Side-chain swaps in a nanobody designed against a Nonlabens DUF306 protein

The target is a DUF306 domain-containing protein from Nonlabens, and the sequence used may represent a single domain. The site spans several β-strands and their adjoining loops.

Target sequence: MKARILFFSLMALAFVSCQELEDINGSYEVVTVDGQDMTGEGITINIDMSEKGNSISGNNSCNQYSGNFKNPEGNEVDMGPMMGTKIYCVEKAQIEKKYMTQLALVKKAELKKNYLRLMDEDGNVLIKAKRVDE

Starting nanobody: EVQLVESGGGVVQPGGSLRLSCAASGFTFSDHIMYWYRQAAGIERELIAAIFADGVTGYVDSVKGRFTISRDNSENTMYLQMNSLRAEDTGLYYCATRAKNPRGRQTLYWGQGTLVTVSS

Modelled complex:
């Protein structure tokens, strides 16, 4: 009586998102922050990536901001601290705070069909922005 | 064409001071945010200071209180006053600004860099 040995393939080819970061250089207008529609609030993103270093900048609805970021591997992003203007905008304070809080949580980025998607470590979209440079 | 030219770099002892200048042309200087970046050996360029069009300034923590960015819109020139210099401030210093390239895409333009060496 021959015993049948079952070989379990341990290799489910899960296509983990190890993809390289697309060319995300450019200017964007933010459309959602943490799932909330923010179209028309004046939130902008500029991305400048090069072999020499990477920068992010824009307007957070009230204040201008700028900072460094790193792209350690794949589509991973390591946001540095942000510098910016210090204007107090009464009606924009909550929007500004929400945007900057979500920006600080970004760990991954991708560009799909002219939309920049800034995501946390688990791939949840924190910020979505439409490319607007011509 | 956007042109940025840094000057004022040199060799200085720890605790010393230097003043860098950035002469700009090819764009409306007074409308643009101006930046200083620094590149130490083996490290990517790092934004260290910005001066916004309205004159507000920002700094990274490692230079805050020691460096002062300023601009003279009548001379199309940005400055970086560097005081209390440390060995870790050694590197190439670049001025930069964002402007549209001929294809209409916003990009960061750089100068050639000026070398600052802080050695004891």

All structures and binding outcomes described here are computed, not measured. Residues are numbered sequentially along each chain, not by an antibody scheme. Each candidate is made from, and compared with, the best design so far, called the parent sequence.

The Y59L swap in CDR2 gives weaker predicted binding. The binder's Tyr59 only grazes target Met83, and the leucine candidate cannot be placed reliably on the target. So marginal a contact does not explain the loss.

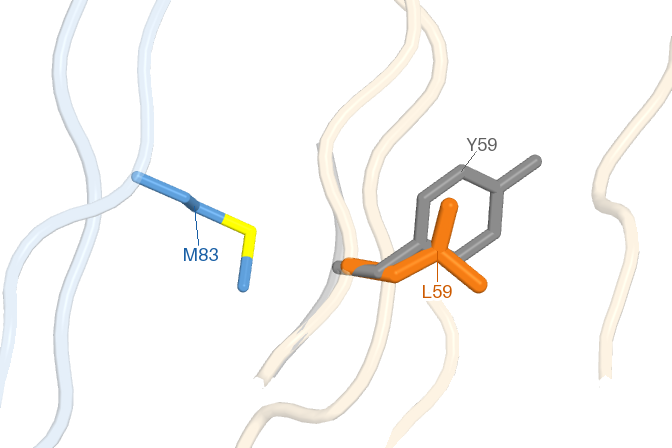
Y59L beside target Met83, with the old side chain in gray, the new one in orange and the target in blue. These views use one predicted model apiece and draw its polar contacts as dashes; some don't hold up in repeat predictions, and the text doesn't count them.

With F52Q, also in CDR2, predicted binding is weaker. The binder's Phe52 lies against target Gln64, Gly84 and Thr85, whereas the glutamine candidate has no dependable bound model. A flexible, polar amide is probably a poor substitute for the ring's flat, nonpolar face.

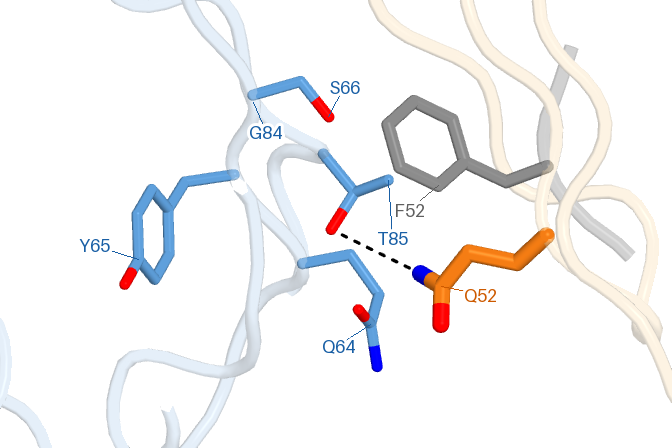
F52Q with target Gln64, Gly84 and Thr85.

Predicted binding is weaker for the CDR2 swap A50M. The binder's Ala50 just reaches target Met83, and the placement becomes uncertain with methionine. There may be too little room here for a long side chain.

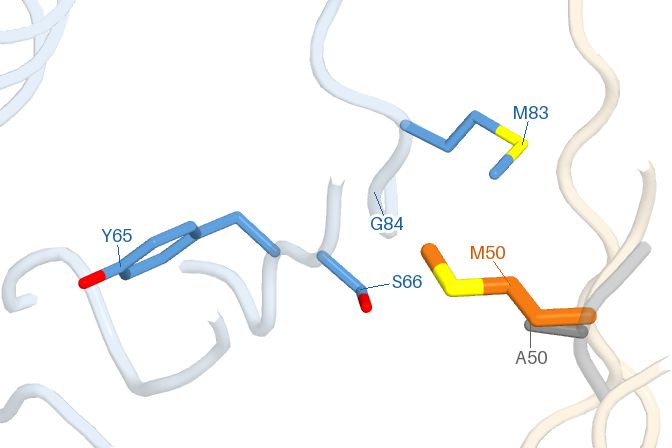
A50M near target Ser66, Met83 and Gly84.

In CDR3, R98N weakens predicted binding. The binder's Arg98 rests on target Asn46, hydrogen-bonds to it and forms a salt bridge with Asp48. No trustworthy complex emerges with asparagine, which lacks the charge and probably the size to cover this strand surface.

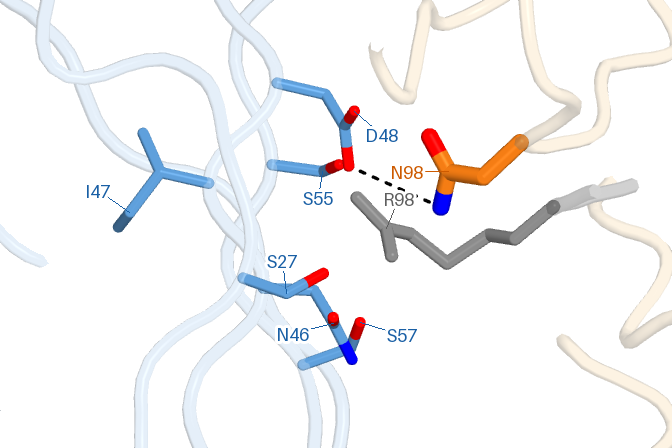
R98N with target Asn46, Asp48, Ser55 and Ser57.

The candidate carrying L108V in CDR3 is predicted to bind more weakly. The binder's Leu108 leans on target Asp48, while the valine's contacts cannot be assigned with confidence. A shorter side chain that branches next to the backbone may fit this spot less well.

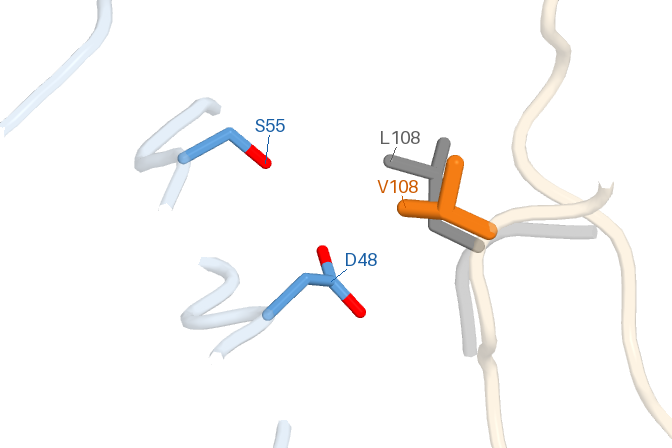
L108V beside target Asp48 and Ser55.

With R98W in CDR3, predicted binding is far stronger, and this candidate becomes the parent sequence. Arginine engages target Asn46 and Asp48, but tryptophan spreads across Asn46, Ile47 and Asp48 on one strand and Ser55, Ile56 and Ser57 on the next, with a hydrogen bond to Ser57. The binder's Gln106 also settles against target Asn46, and its Trp110 against target Lys52. Broad coverage by the rigid indole ring appears to outweigh the lost salt bridge.

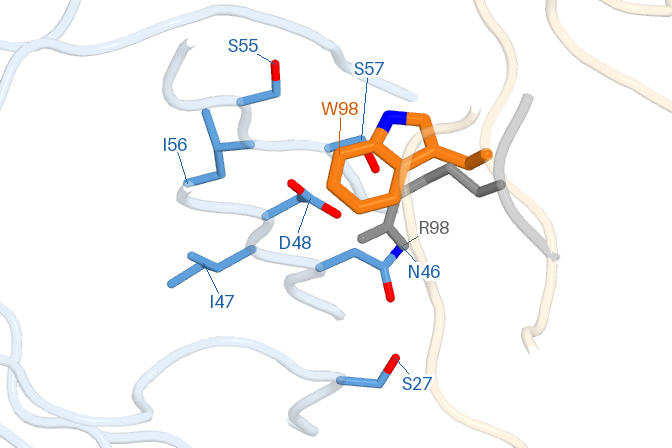
R98W with target Asn46 to Asp48 and Ser55 to Ser57.

V56S in CDR2 gives stronger predicted binding and is carried forward with R98W. Valine sits against target Thr85, which serine only brushes, and elsewhere the binder's Thr107 gains a hydrogen bond to target Asp48. A small polar residue may suit this edge of the interface, although the local contacts alone do not explain the gain.

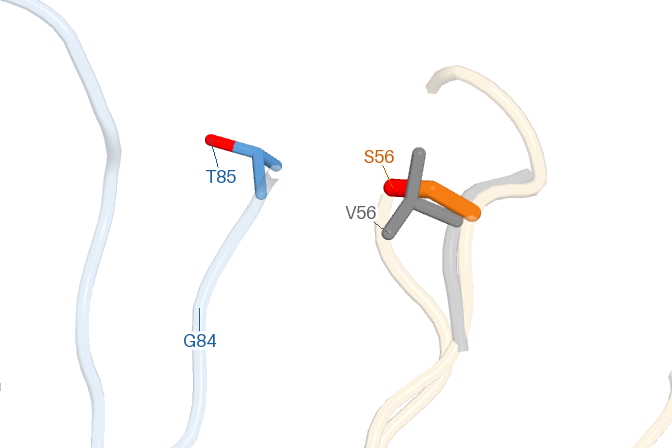
V56S next to target Gly84 and Thr85.

For G58I in CDR2, predicted binding is far weaker. Glycine scarcely meets target Met83, whereas isoleucine presses on Met83 and Gly84. However, the backbone hydrogen bond between binder Leu47 and target Asn68 disappears, as does the bond from binder Thr107 to target Asp48. The added bulk probably shifts the nanobody, so more local contact need not mean a better interface.

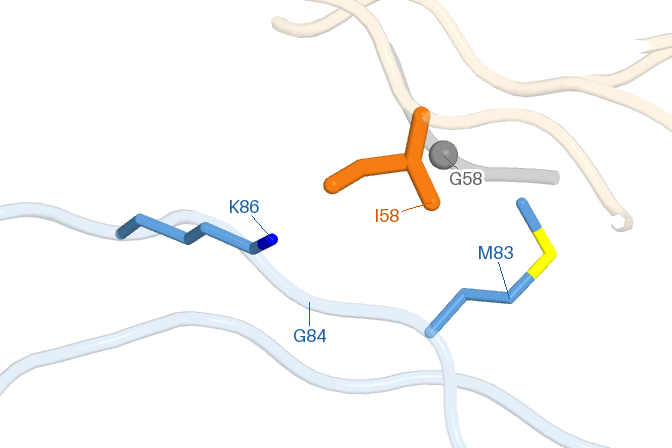
G58I with target Met83, Gly84 and Lys86.

The CDR3 swap R105K leaves predicted binding about the same and is not kept. The binder's Arg105 lies on target Asn25 and Gly26 and forms a salt bridge with Asp133, close to the like-charged Arg131. Lysine stays near Arg131 and touches Asp133 without the bridge. Elsewhere, binder Phe52 gains contact with target Met83, and binder Thr107 loses its bond to target Asp48. The arginine's particular contacts seem to bring little net benefit.

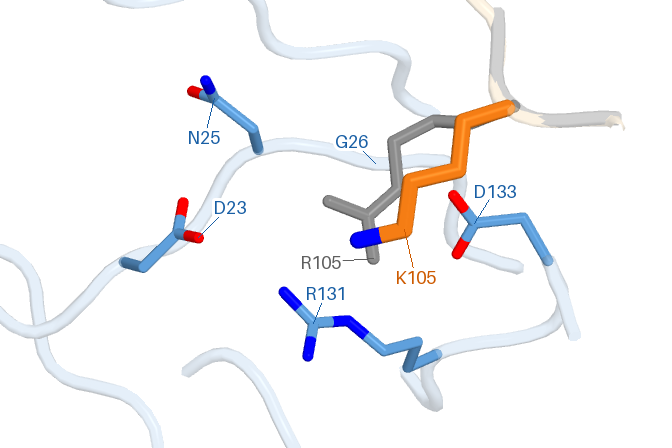
R105K among target Asn25, Gly26, Arg131 and Asp133.

F52H in CDR2 makes predicted binding far weaker. Histidine keeps the phenylalanine's contacts with target Gln64 and Thr85 but not Gly84, and the hydrogen bond from binder Thr107 to target Asp48 is lost. Taken with F52Q, this suggests that the patch needs a nonpolar surface that a smaller, polar ring cannot supply.

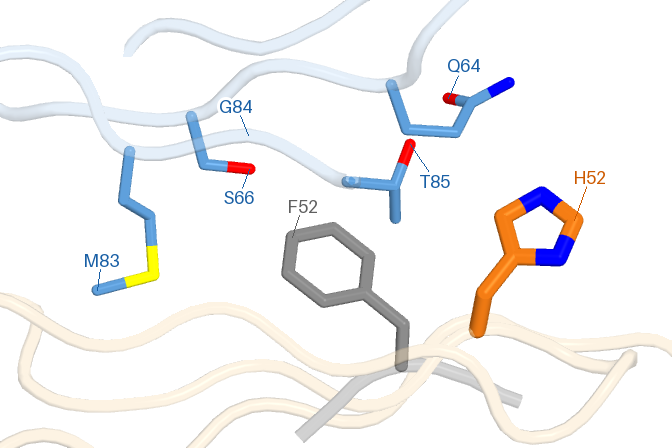
F52H with target Gln64, Met83, Gly84 and Thr85.

Predicted binding is far weaker with W98Y in CDR3. The binder's Trp98 spans the target strands bearing Asn46 and Ser57, but the tyrosine candidate finds no well-defined position on the target. Aromatic character alone is apparently insufficient, and the indole's breadth and hydrogen-bonding geometry may both matter.

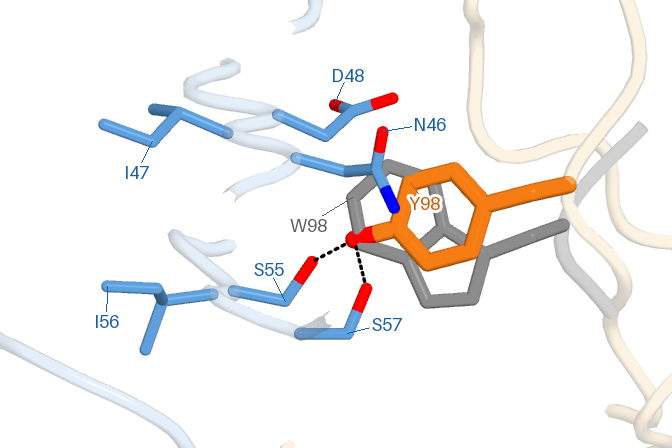
W98Y with target Asn46 to Asp48 and Ser55 to Ser57.

The A53Q candidate, altered in CDR2, is predicted to bind more strongly and becomes the parent sequence. Alanine has no consistent target contact, and glutamine only skims target Gln64. Meanwhile, binder Phe52 extends onto target Met83, and binder Leu108 moves its packing from target Asp48 to Ser55. The benefit may therefore be indirect, arising from a small adjustment in how the nanobody sits.

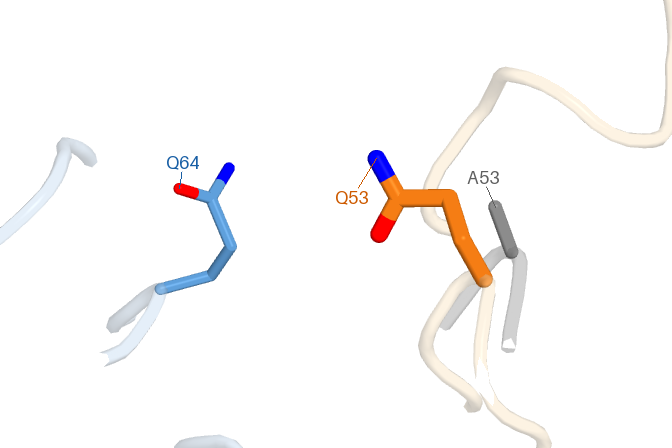
A53Q beside target Gln64.

With R105F in CDR3, predicted binding is essentially unchanged, and the parent sequence stands. Here arginine forms salt bridges with target Asp133 and Glu134. Phenylalanine gives these up, along with the Asn25 contact, but still rests on Gly26, while binder Gln106 gains a backbone hydrogen bond to target Ser27. That bond and relief of the repulsion from target Arg131 may offset the losses.

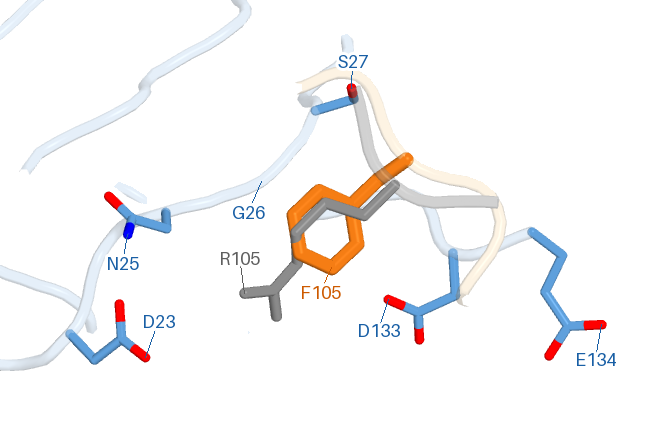
R105F among target Asn25, Gly26, Ser27, Asp133 and Glu134.

The CDR2 swap F52D gives far weaker predicted binding. Phenylalanine covers target Gln64, Met83, Gly84 and Thr85, of which aspartate retains only Thr85. In the framework, binder Arg45 loses its backbone hydrogen bond with target Lys52, and binder Leu47 leaves target Gly67. Binder Leu108 also slips from target Ser55 back to Asp48. A short, charged group is probably costly to bury here, in keeping with the other polar replacements.

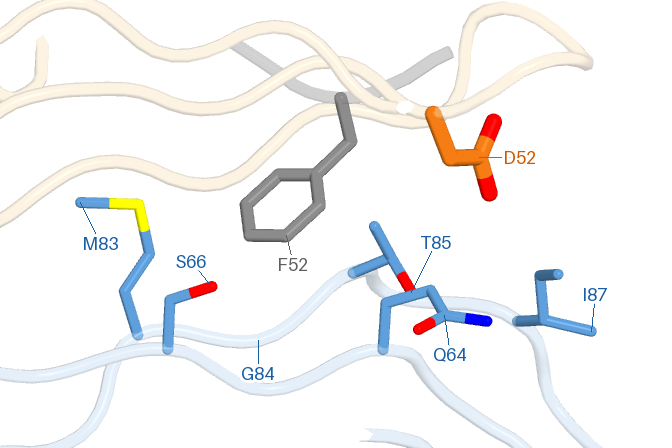
F52D with target Gln64, Met83, Gly84 and Thr85.

Q106N in CDR3 has little effect on predicted binding and is not carried forward. Glutamine lies against target Asn46, whereas asparagine hydrogen-bonds to Ser27 and Asn46. Binder Arg105 adds a salt bridge to target Asp23, and binder Leu108 trades packing on target Ser55 for Asp48. The new polar bonds may do little more than replace bonds to water.

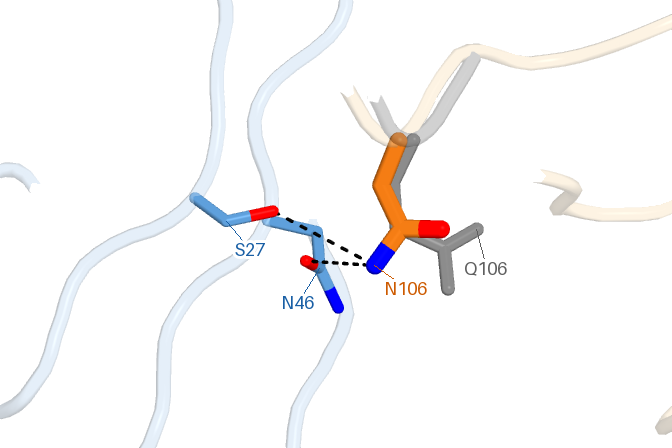
Q106N near target Ser27 and Asn46.

For L108K in CDR3, predicted binding is far weaker. Lysine preserves the leucine's backbone hydrogen bond to target Asp48 and its contact with Ser55, adding packing on Asp48 and a hydrogen bond to Ser55. Yet binder Glu44 parts from target Gly53, and binder Arg45 loses its backbone bond with target Lys52, although those like charges also separate. The disturbed framework contact plausibly outweighs the local gains. Together with L108V, this suggests a close fit to leucine's shape.

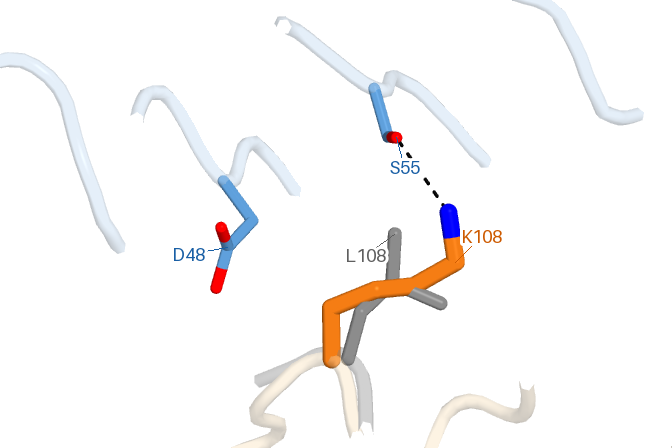
L108K beside target Asp48 and Ser55.

In CDR1, I33L makes predicted binding far weaker. Both side chains lie against target Gln64. With leucine, binder Phe52 loses target Met83, binder Trp110 loses target Lys52, and binder Leu108 shifts from target Ser55 to Asp48, although binder Gln53 gains a hydrogen bond to target Gln64. Isoleucine's branching may help position other interface residues, since the direct contact does not account for the difference.

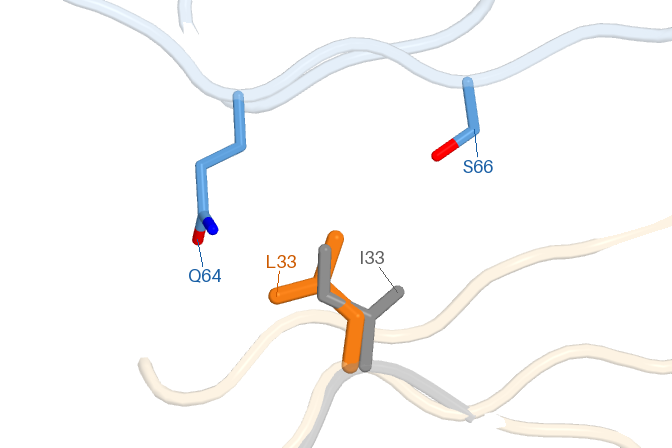
I33L with target Gln64 and Ser66.

The R105Q candidate, changed in CDR3, is predicted to bind about as well as the parent sequence, which is retained. Glutamine forgoes the salt bridges to target Asp133 and Glu134 and makes only glancing contact with Asn25, Gly26, Ser27 and Arg131. Binder Gln106 gains a backbone hydrogen bond to target Ser27. As with the other swaps at this position, gains and losses near this mixed-charge patch appear to cancel.

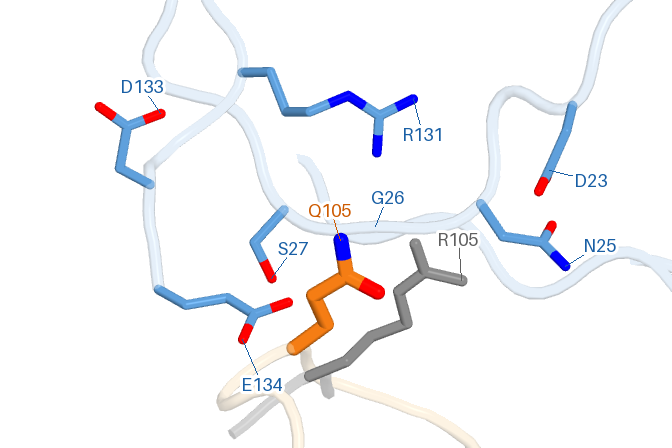
R105Q among target Asn25, Gly26, Ser27, Arg131, Asp133 and Glu134.

The best design overall is A53Q/V56S/R98W. Its predicted binding is far stronger than that of the starting nanobody, and its interface is modelled with confidence.

Final sequence: EVQLVESGGGVVQPGGSLRLSCAASGFTFSDHIMYWYRQAAGIERELIAAIFQDGSTGYVDSVKGRFTISRDNSENTMYLQMNSLRAEDTGLYYCATWAKNPRGRQTLYWGQGTLVTVSS

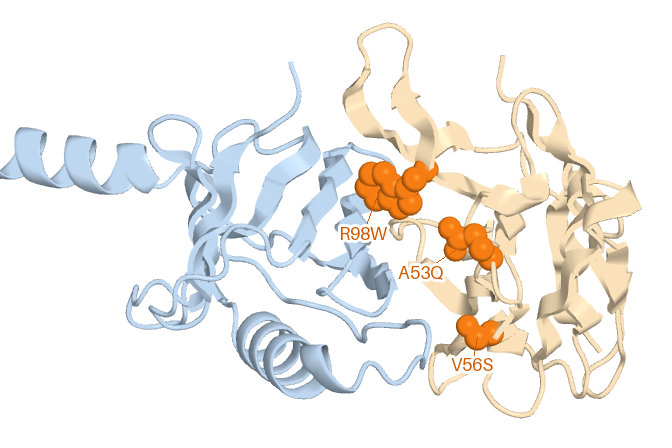
The final complex, with the target in pale blue, the binder in pale orange and the side chains that differ from the start as orange spheres.

The predictions favor a binder anchored by tryptophan at position 98, across the target's Asn46 and Ser57 strands, and phenylalanine at 52, against target Gln64 and the Met83 to Thr85 loop. Isoleucine at 33 and leucine at 108 are preferred even over close relatives, and glutamine at 53 and serine at 56 help despite light contact. The model also shows hydrogen bonds, not directly probed by swaps, from binder Tyr35, Tyr37, Arg45 and Leu47 to target Ser66, Ser55, Lys52 and Asn68, respectively. Binder position 105 tolerates basic, aromatic or neutral polar side chains, and 106 accepts either amide. The predictions disfavor smaller residues at 98, polar or charged ones at 52, valine or lysine at 108, leucine at 33 or 59, and added bulk at 50 or 58, where the binder faces target Met83.